# Nanobody substitutions at the interface with a DUF4174 protein

The target is a DUF4174 domain-containing protein from Algoriphagus.

Target sequence: MVVLSSNPSLSLEDFRWKNRLLVIFGEEAIDKNLLETQLDEIQERKLIIMRFQNEELVFSTDTLDINVESFLKLKSRNPRADWVLIGLDGGVKSSGKSRDLDLLKTFKRIDSMPMRQSEMRKDRENS

Starting nanobody, numbered sequentially along the chain: EVQLVESGGGLVQPGRSLTLSCAASGFDVILEVMGWYRQAPGKQRELVAAIHLRKTKYADSVKGRFTISRDNAKNSIYLQMNSLRPEDTALYYCAKVKHSPARSGLEEDVDYWGQGTQVTVSS

All structures and outcomes here are computed, and none rests on a binding measurement.

## CDR2 and CDR3 contacts

The first design, R54N/P101E, is predicted to destabilize the complex relative to the starting nanobody, which serves as the initial reference. In CDR2, Arg54 forms a salt bridge with target Asp40, whereas Asn54 rests against target Leu39. In CDR3, Glu101 brings a negative charge near target Asp65, and the pose shifts. Both substitutions plausibly make the binder a poorer match for these acidic sites.

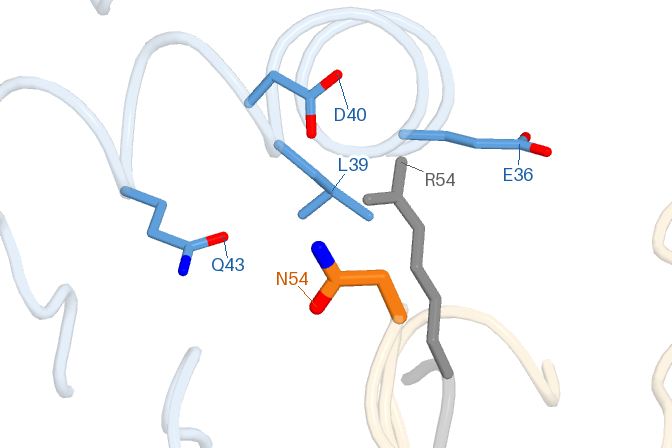
R54N near target Glu36, Leu39 and Asp40, with the old side chain in gray, the new one in orange and target residues in blue. These views use one predicted model apiece and draw its polar contacts as dashes; the discussion ignores those that don't recur across predictions.

K55Q/H99L is computed to be unfavorable. Leu99 in CDR3 covers target Leu57, Val58 and Phe59 as histidine does, but cannot reproduce its hydrogen bond to the backbone of target Ser60. Gln55 in CDR2 gains a hydrogen bond to target Thr63, which may be too little to offset that loss.

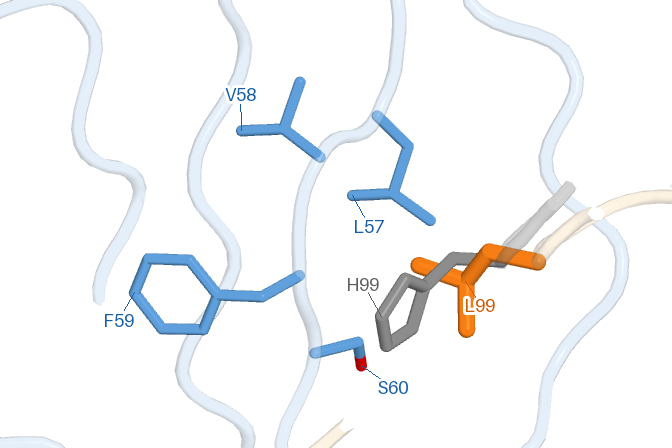
H99L beside target Leu57, Val58, Phe59 and Ser60.

## CDR1 and the neighboring loops

I30D/L31K is predicted to destabilize the complex strongly, and yields no reliable binding arrangement. In the reference, these CDR1 residues lie against target Lys32 and Glu36, with Leu31 also reaching target Leu35 and Phe59. Placing two charges on this partly nonpolar surface probably carries a desolvation cost, although the new contacts cannot be assessed.

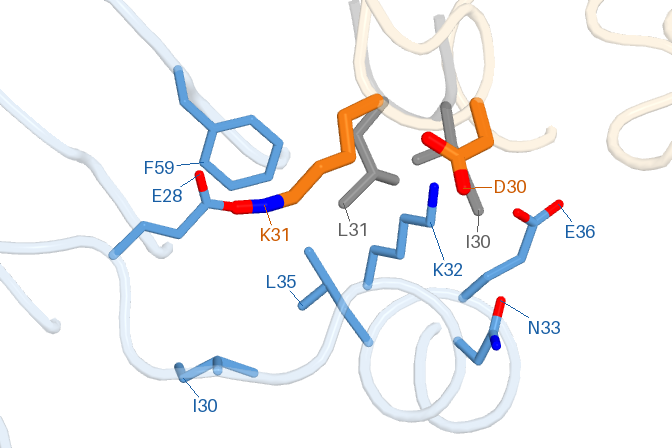
I30D/L31K with target residues including Lys32, Leu35, Glu36 and Phe59.

The CDR3 pair S100L/D111K is computed to be unfavorable. Leu100 stays against target Leu57 but lacks the serine's hydrogen bond to the backbone of target Ile66. Lys111 forms a new salt bridge with target Glu56, while the pose shifts and binder Leu53 leaves target Asp62. An added charge pair is therefore no guarantee of improvement.

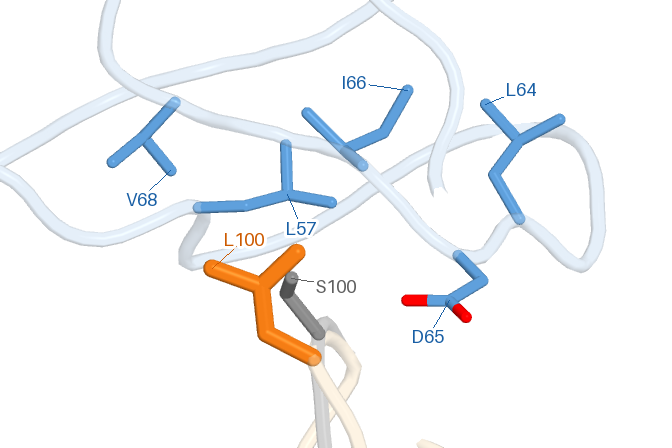
S100L among target Leu57, Ile66 and Val68.

L31T/V33I is predicted to stabilize the complex and becomes the reference. The smaller Thr31 retains target Lys32 and Phe59 but gives up Leu35 and Glu36, while Ile33 grazes target Leu4 and Thr63. In the shifted pose, binder Asp28 replaces binder Glu32 as the salt-bridge partner of target Lys32, and binder Leu47 meets target Val2 and Leu4. The benefit may come from this reseating, and cannot be assigned to either substitution alone.

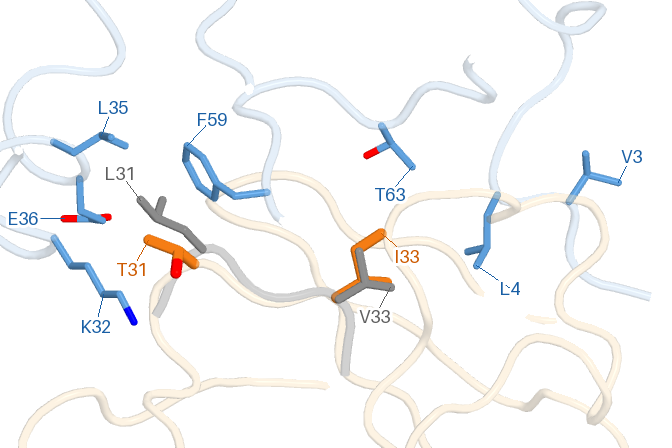
L31T/V33I with target Leu4, Lys32, Phe59 and Thr63.

For I30R/Y58L, the computed effect is unfavorable. Arg30 preserves the isoleucine's contacts and adds a salt bridge with target Glu36. However, binder Arg54 loses its bonds to that glutamate and binder Asp28 loses its bridge to target Lys32, suggesting that the new charge competes with existing pairs. Leu58 in CDR2 also loses the tyrosine's slight contact with target Val2.

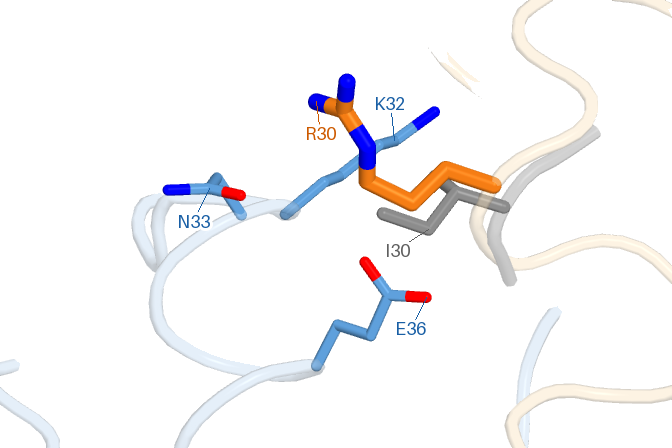
I30R against target Lys32, Asn33 and Glu36.

## The target's N-terminus and the loop around its Thr63

I33V/L106Y is predicted to destabilize the complex. In CDR3, Tyr106 only brushes target Met1, against which leucine sits more closely. Val33 keeps a marginal contact with target Leu4, but binder Leu47 and Lys57 lose packing against the target's N-terminal residues. Looser contact with this segment is a plausible cause, and either substitution could contribute.

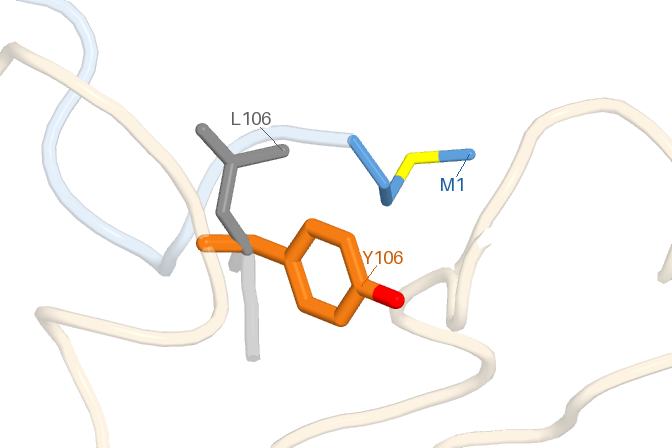
L106Y next to target Met1.

D28S/R103G is computed to be about neutral and is not carried forward. Ser28 in CDR1 loses the salt bridge with target Lys32. Gly103 in CDR3 loses contact with target Asp65 but keeps a main-chain hydrogen bond with target Leu4, which needs no side chain. Unless their effects cancel, neither original side chain appears essential in this pose.

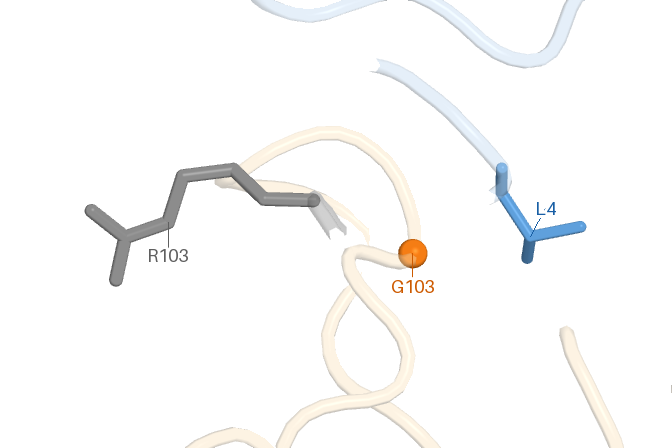
R103G near target Leu4, with the old binder superimposed on the new pose.

H52F/Y58N is computed to be strongly unfavorable. In CDR2, His52 hydrogen-bonds to target Thr63 and the backbone of target Ser60. Phenylalanine lies against target Thr61 and Asp62, but its ring has no nitrogen to make either bond. Asn58 gives up only a slight contact with target Val2, so the histidine is the likelier source of the penalty.

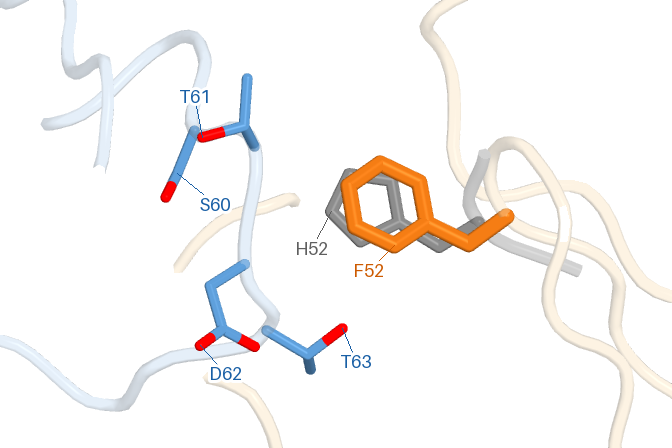
H52F alongside target Ser60, Thr61, Asp62 and Thr63.

With A102F/G105D in CDR3, the complex is predicted to be destabilized. Ala102 fits against target Leu4 and shares a main-chain hydrogen bond with target Ser5, whereas Phe102 contacts target Thr63 instead. Asp105 finds no consistent partner, and binder Leu47 and Lys57 lose contacts with target Leu4 and Val3, respectively. The larger side chains may displace the target's N-terminal segment.

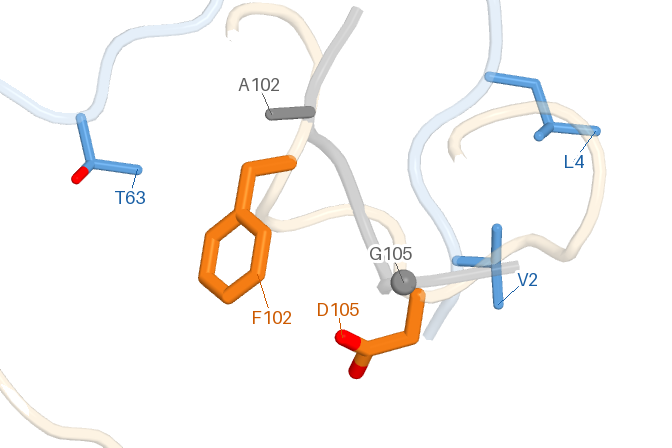
A102F/G105D with target Val2, Leu4 and Thr63.

A50L/V97P is computed to be unfavorable. Ala50 in CDR2 and Val97 in CDR3 both lightly touch target Leu4, and neither replacement maintains a target contact. Binder Leu47 also leaves Leu4, and binder Lys57 loses its hydrogen bond to the backbone of target Val3. Leucine's bulk or proline's backbone constraint may distort the surface that supports these contacts.

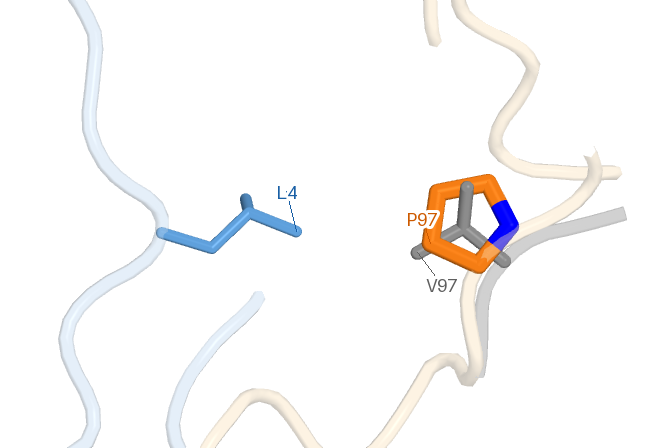
V97P near target Leu4.

## The target's helix, strand and adjoining loop

I30Y/P101K is predicted to stabilize the complex, and both substitutions enter the reference. Tyr30 keeps the packing against target Lys32 and Glu36 in the helix and adds a hydrogen bond to Glu36. Lys101 only skims target Ser9 and Asp65. The pose shifts, with binder Leu47 leaving the target's N-terminus and the backbones of binder Ser100 and Ala102 bonding to target Ile66 and Asp65, respectively. Both the tyrosine's polar group and the flexibility gained by removing proline could contribute.

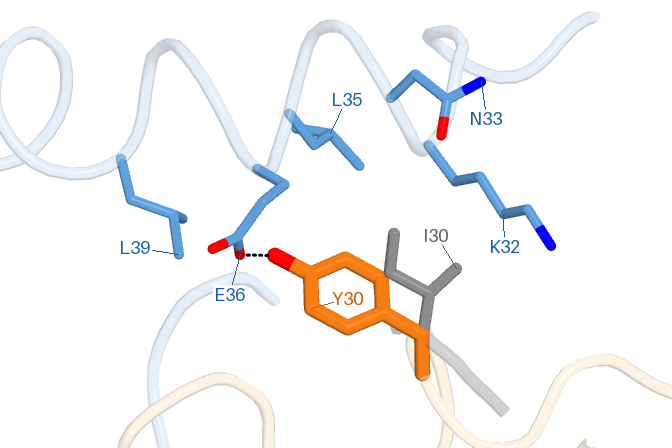
I30Y with target Lys32, Asn33 and Glu36.

Strong destabilization is predicted for H52I/S100I, and the binder cannot be placed with confidence. In the reference, His52 hydrogen-bonds to target Ser60 and Thr63, while Ser100 pairs with target Ile66 through the main chain. Isoleucine cannot supply the histidine's side-chain bonds, and its bulk at position 100 may obstruct the close approach of the two backbones.

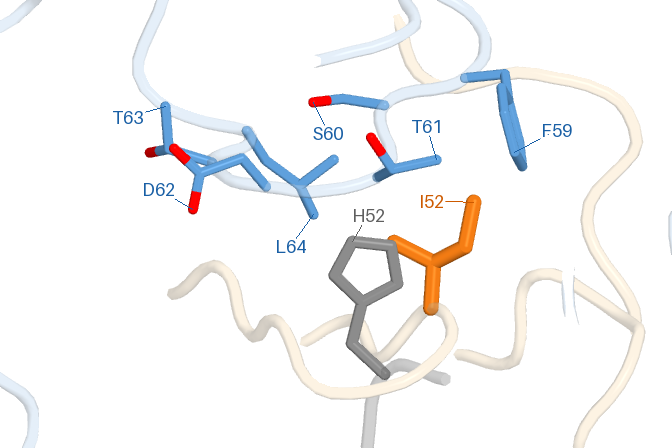
H52I beside the target segment from Phe59 to Leu64.

H99L/L106I is computed to be highly unfavorable. Leu99 again preserves packing along target Leu57, Val58 and Phe59 but loses a hydrogen bond, here to the backbone of Val58. Ile106 gains a faint contact with target Ser5, and binder Arg103 leaves target Asn7. Since H99L fares poorly with two different companions, the histidine's polar ring probably matters beyond the surface it covers.

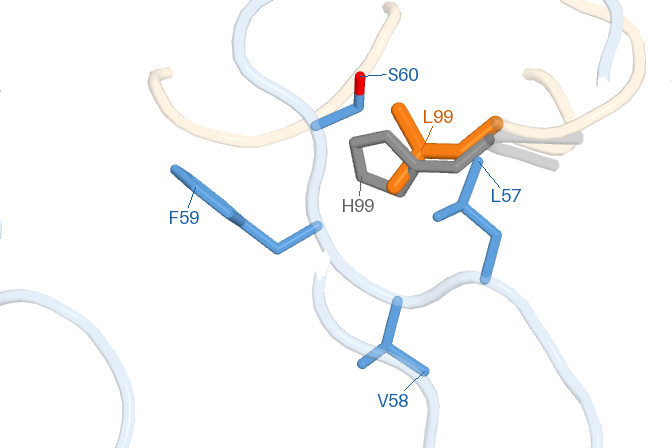
H99L along target Leu57, Val58, Phe59 and Ser60.

L53V/S100T is predicted to destabilize the complex markedly, leaving no dependable pose. In the reference, Leu53 of CDR2 spans target Leu39 and Thr61, and Ser100 lies against target Leu57. Although both substitutions look conservative, each introduces branching next to the backbone. Valine may fall short of the leucine's partners, or threonine may crowd a tight site.

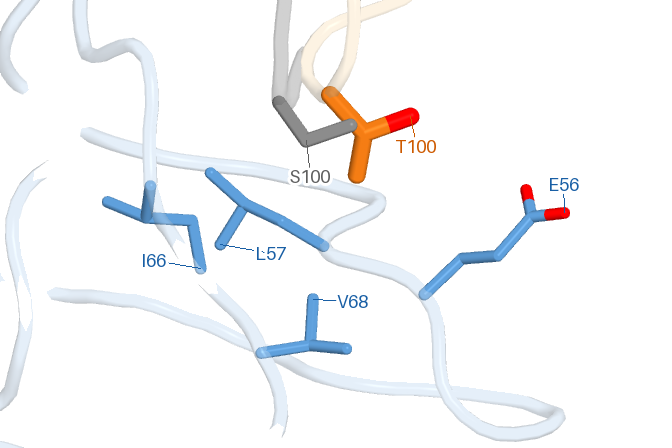
S100T among target Glu56, Leu57, Ile66 and Val68.

T31L/G105M is computed to be favorable and becomes the reference. The restored Leu31 only lightly touches target Lys32, Leu35 and Phe59, where threonine packs against Phe59, and Met105, like glycine, has no lasting target contact. These direct contacts do not explain the gain. It may arise elsewhere, as binder Leu53 reaches target Phe59 and the backbones of binder Ala102 and Ser104 gain hydrogen bonds to target Leu64 and Asp65, respectively.

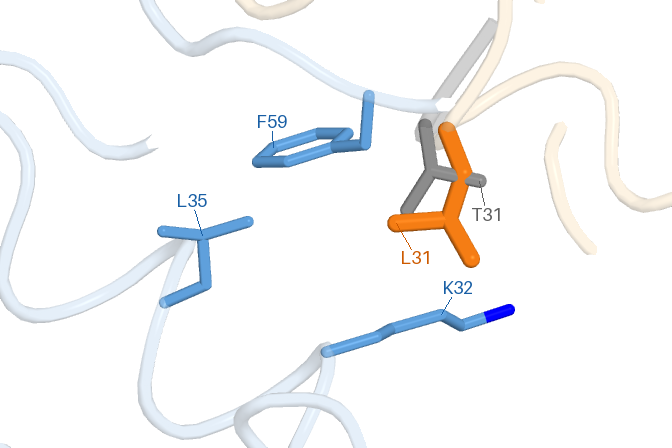
T31L near target Lys32, Leu35 and Phe59.

R54Y/S100W is predicted to destabilize the complex greatly. Arg54 forms salt bridges with target Glu36 and Asp40, whereas Tyr54 merely grazes target Asp40 and Gln43. Trp100 contacts target Thr63 in place of Leu57 and loses the main-chain bond with target Ile66. The shifted pose also moves binder Asp28 from target Lys32 toward the like charge of Glu36. Disruption at both the helix and the loop may account for the large effect.

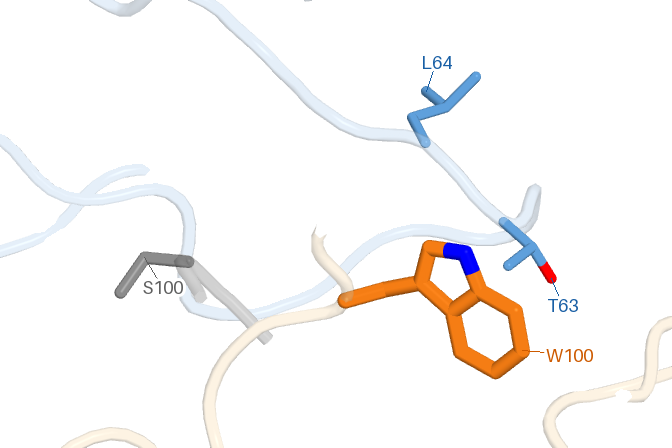
S100W near target Thr63 and Leu64, with the old binder superimposed on the new pose.

The computed effect of D28Q/H52T is strongly unfavorable. Neutral Gln28 loses the salt bridge with target Lys32, and Thr52 rests on target Thr63 without the histidine's bond to the backbone of target Ser60. Binder Arg54 also loses its bonds to target Glu36. Because replacing Asp28 is tolerated in D28S/R103G, His52 is probably the greater loss, although that comparison involves a different pose.

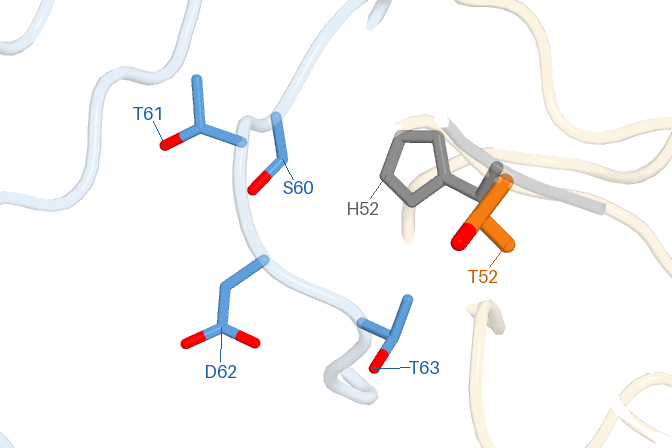
H52T beside target Ser60, Thr61, Asp62 and Thr63.

## The interface as a whole

The best design is the reference established by T31L/G105M. It differs from the start by I30Y/V33I/P101K/G105M, with position 31 returned to leucine. It is computed to be far more favorable than the starting nanobody, and its interface is predicted with confidence.

Final nanobody: EVQLVESGGGLVQPGRSLTLSCAASGFDVYLEIMGWYRQAPGKQRELVAAIHLRKTKYADSVKGRFTISRDNAKNSIYLQMNSLRPEDTALYYCAKVKHSKARSMLEEDVDYWGQGTQVTVSS

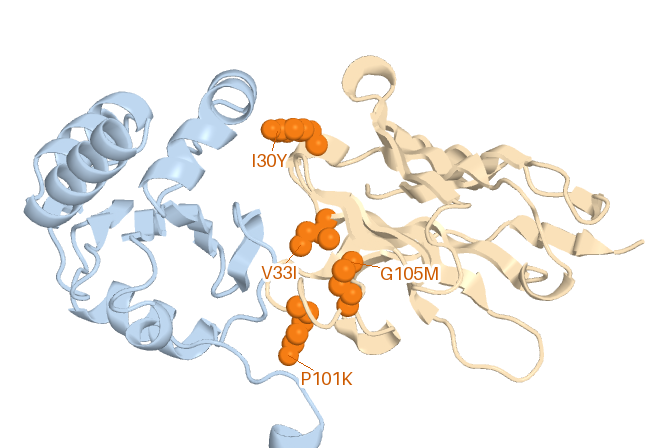
The final complex, with the target in pale blue, the binder in pale orange and side chains that differ from the start as orange spheres.

Because substitutions come in pairs, preferences at single positions remain inferences. Along the target helix, the predictions favor packing combined with matched polar groups. Binder Tyr30 lies against target Lys32 and hydrogen-bonds to Glu36, binder Arg54 pairs with target Glu36 and Asp40, and binder Leu53 provides nonpolar contact with target Leu39 and the strand residue Phe59. Binder Asp28 complements target Lys32 but appears less critical, and position 31 accommodates leucine or threonine, depending on context.

Along the target strand and loop, the predictions favor hydrogen bonds involving the backbone. These call for histidines at binder positions 52 and 99, facing target Ser60 and Val58, and a small serine at position 100 beside target Ile66. The CDR3 backbone from Ala102 to Ser104 should be free to follow target Leu64 and Asp65.

The predictions disfavor designs that replace either histidine, enlarge Ser100, shorten Leu53, remove the charge of Arg54 or put charges at binder positions 30 and 31. Overall, they favor a binder that keeps its hydrogen bonds to the target backbone and its existing charge pairs over one that trades them for extra bulk or a new salt bridge.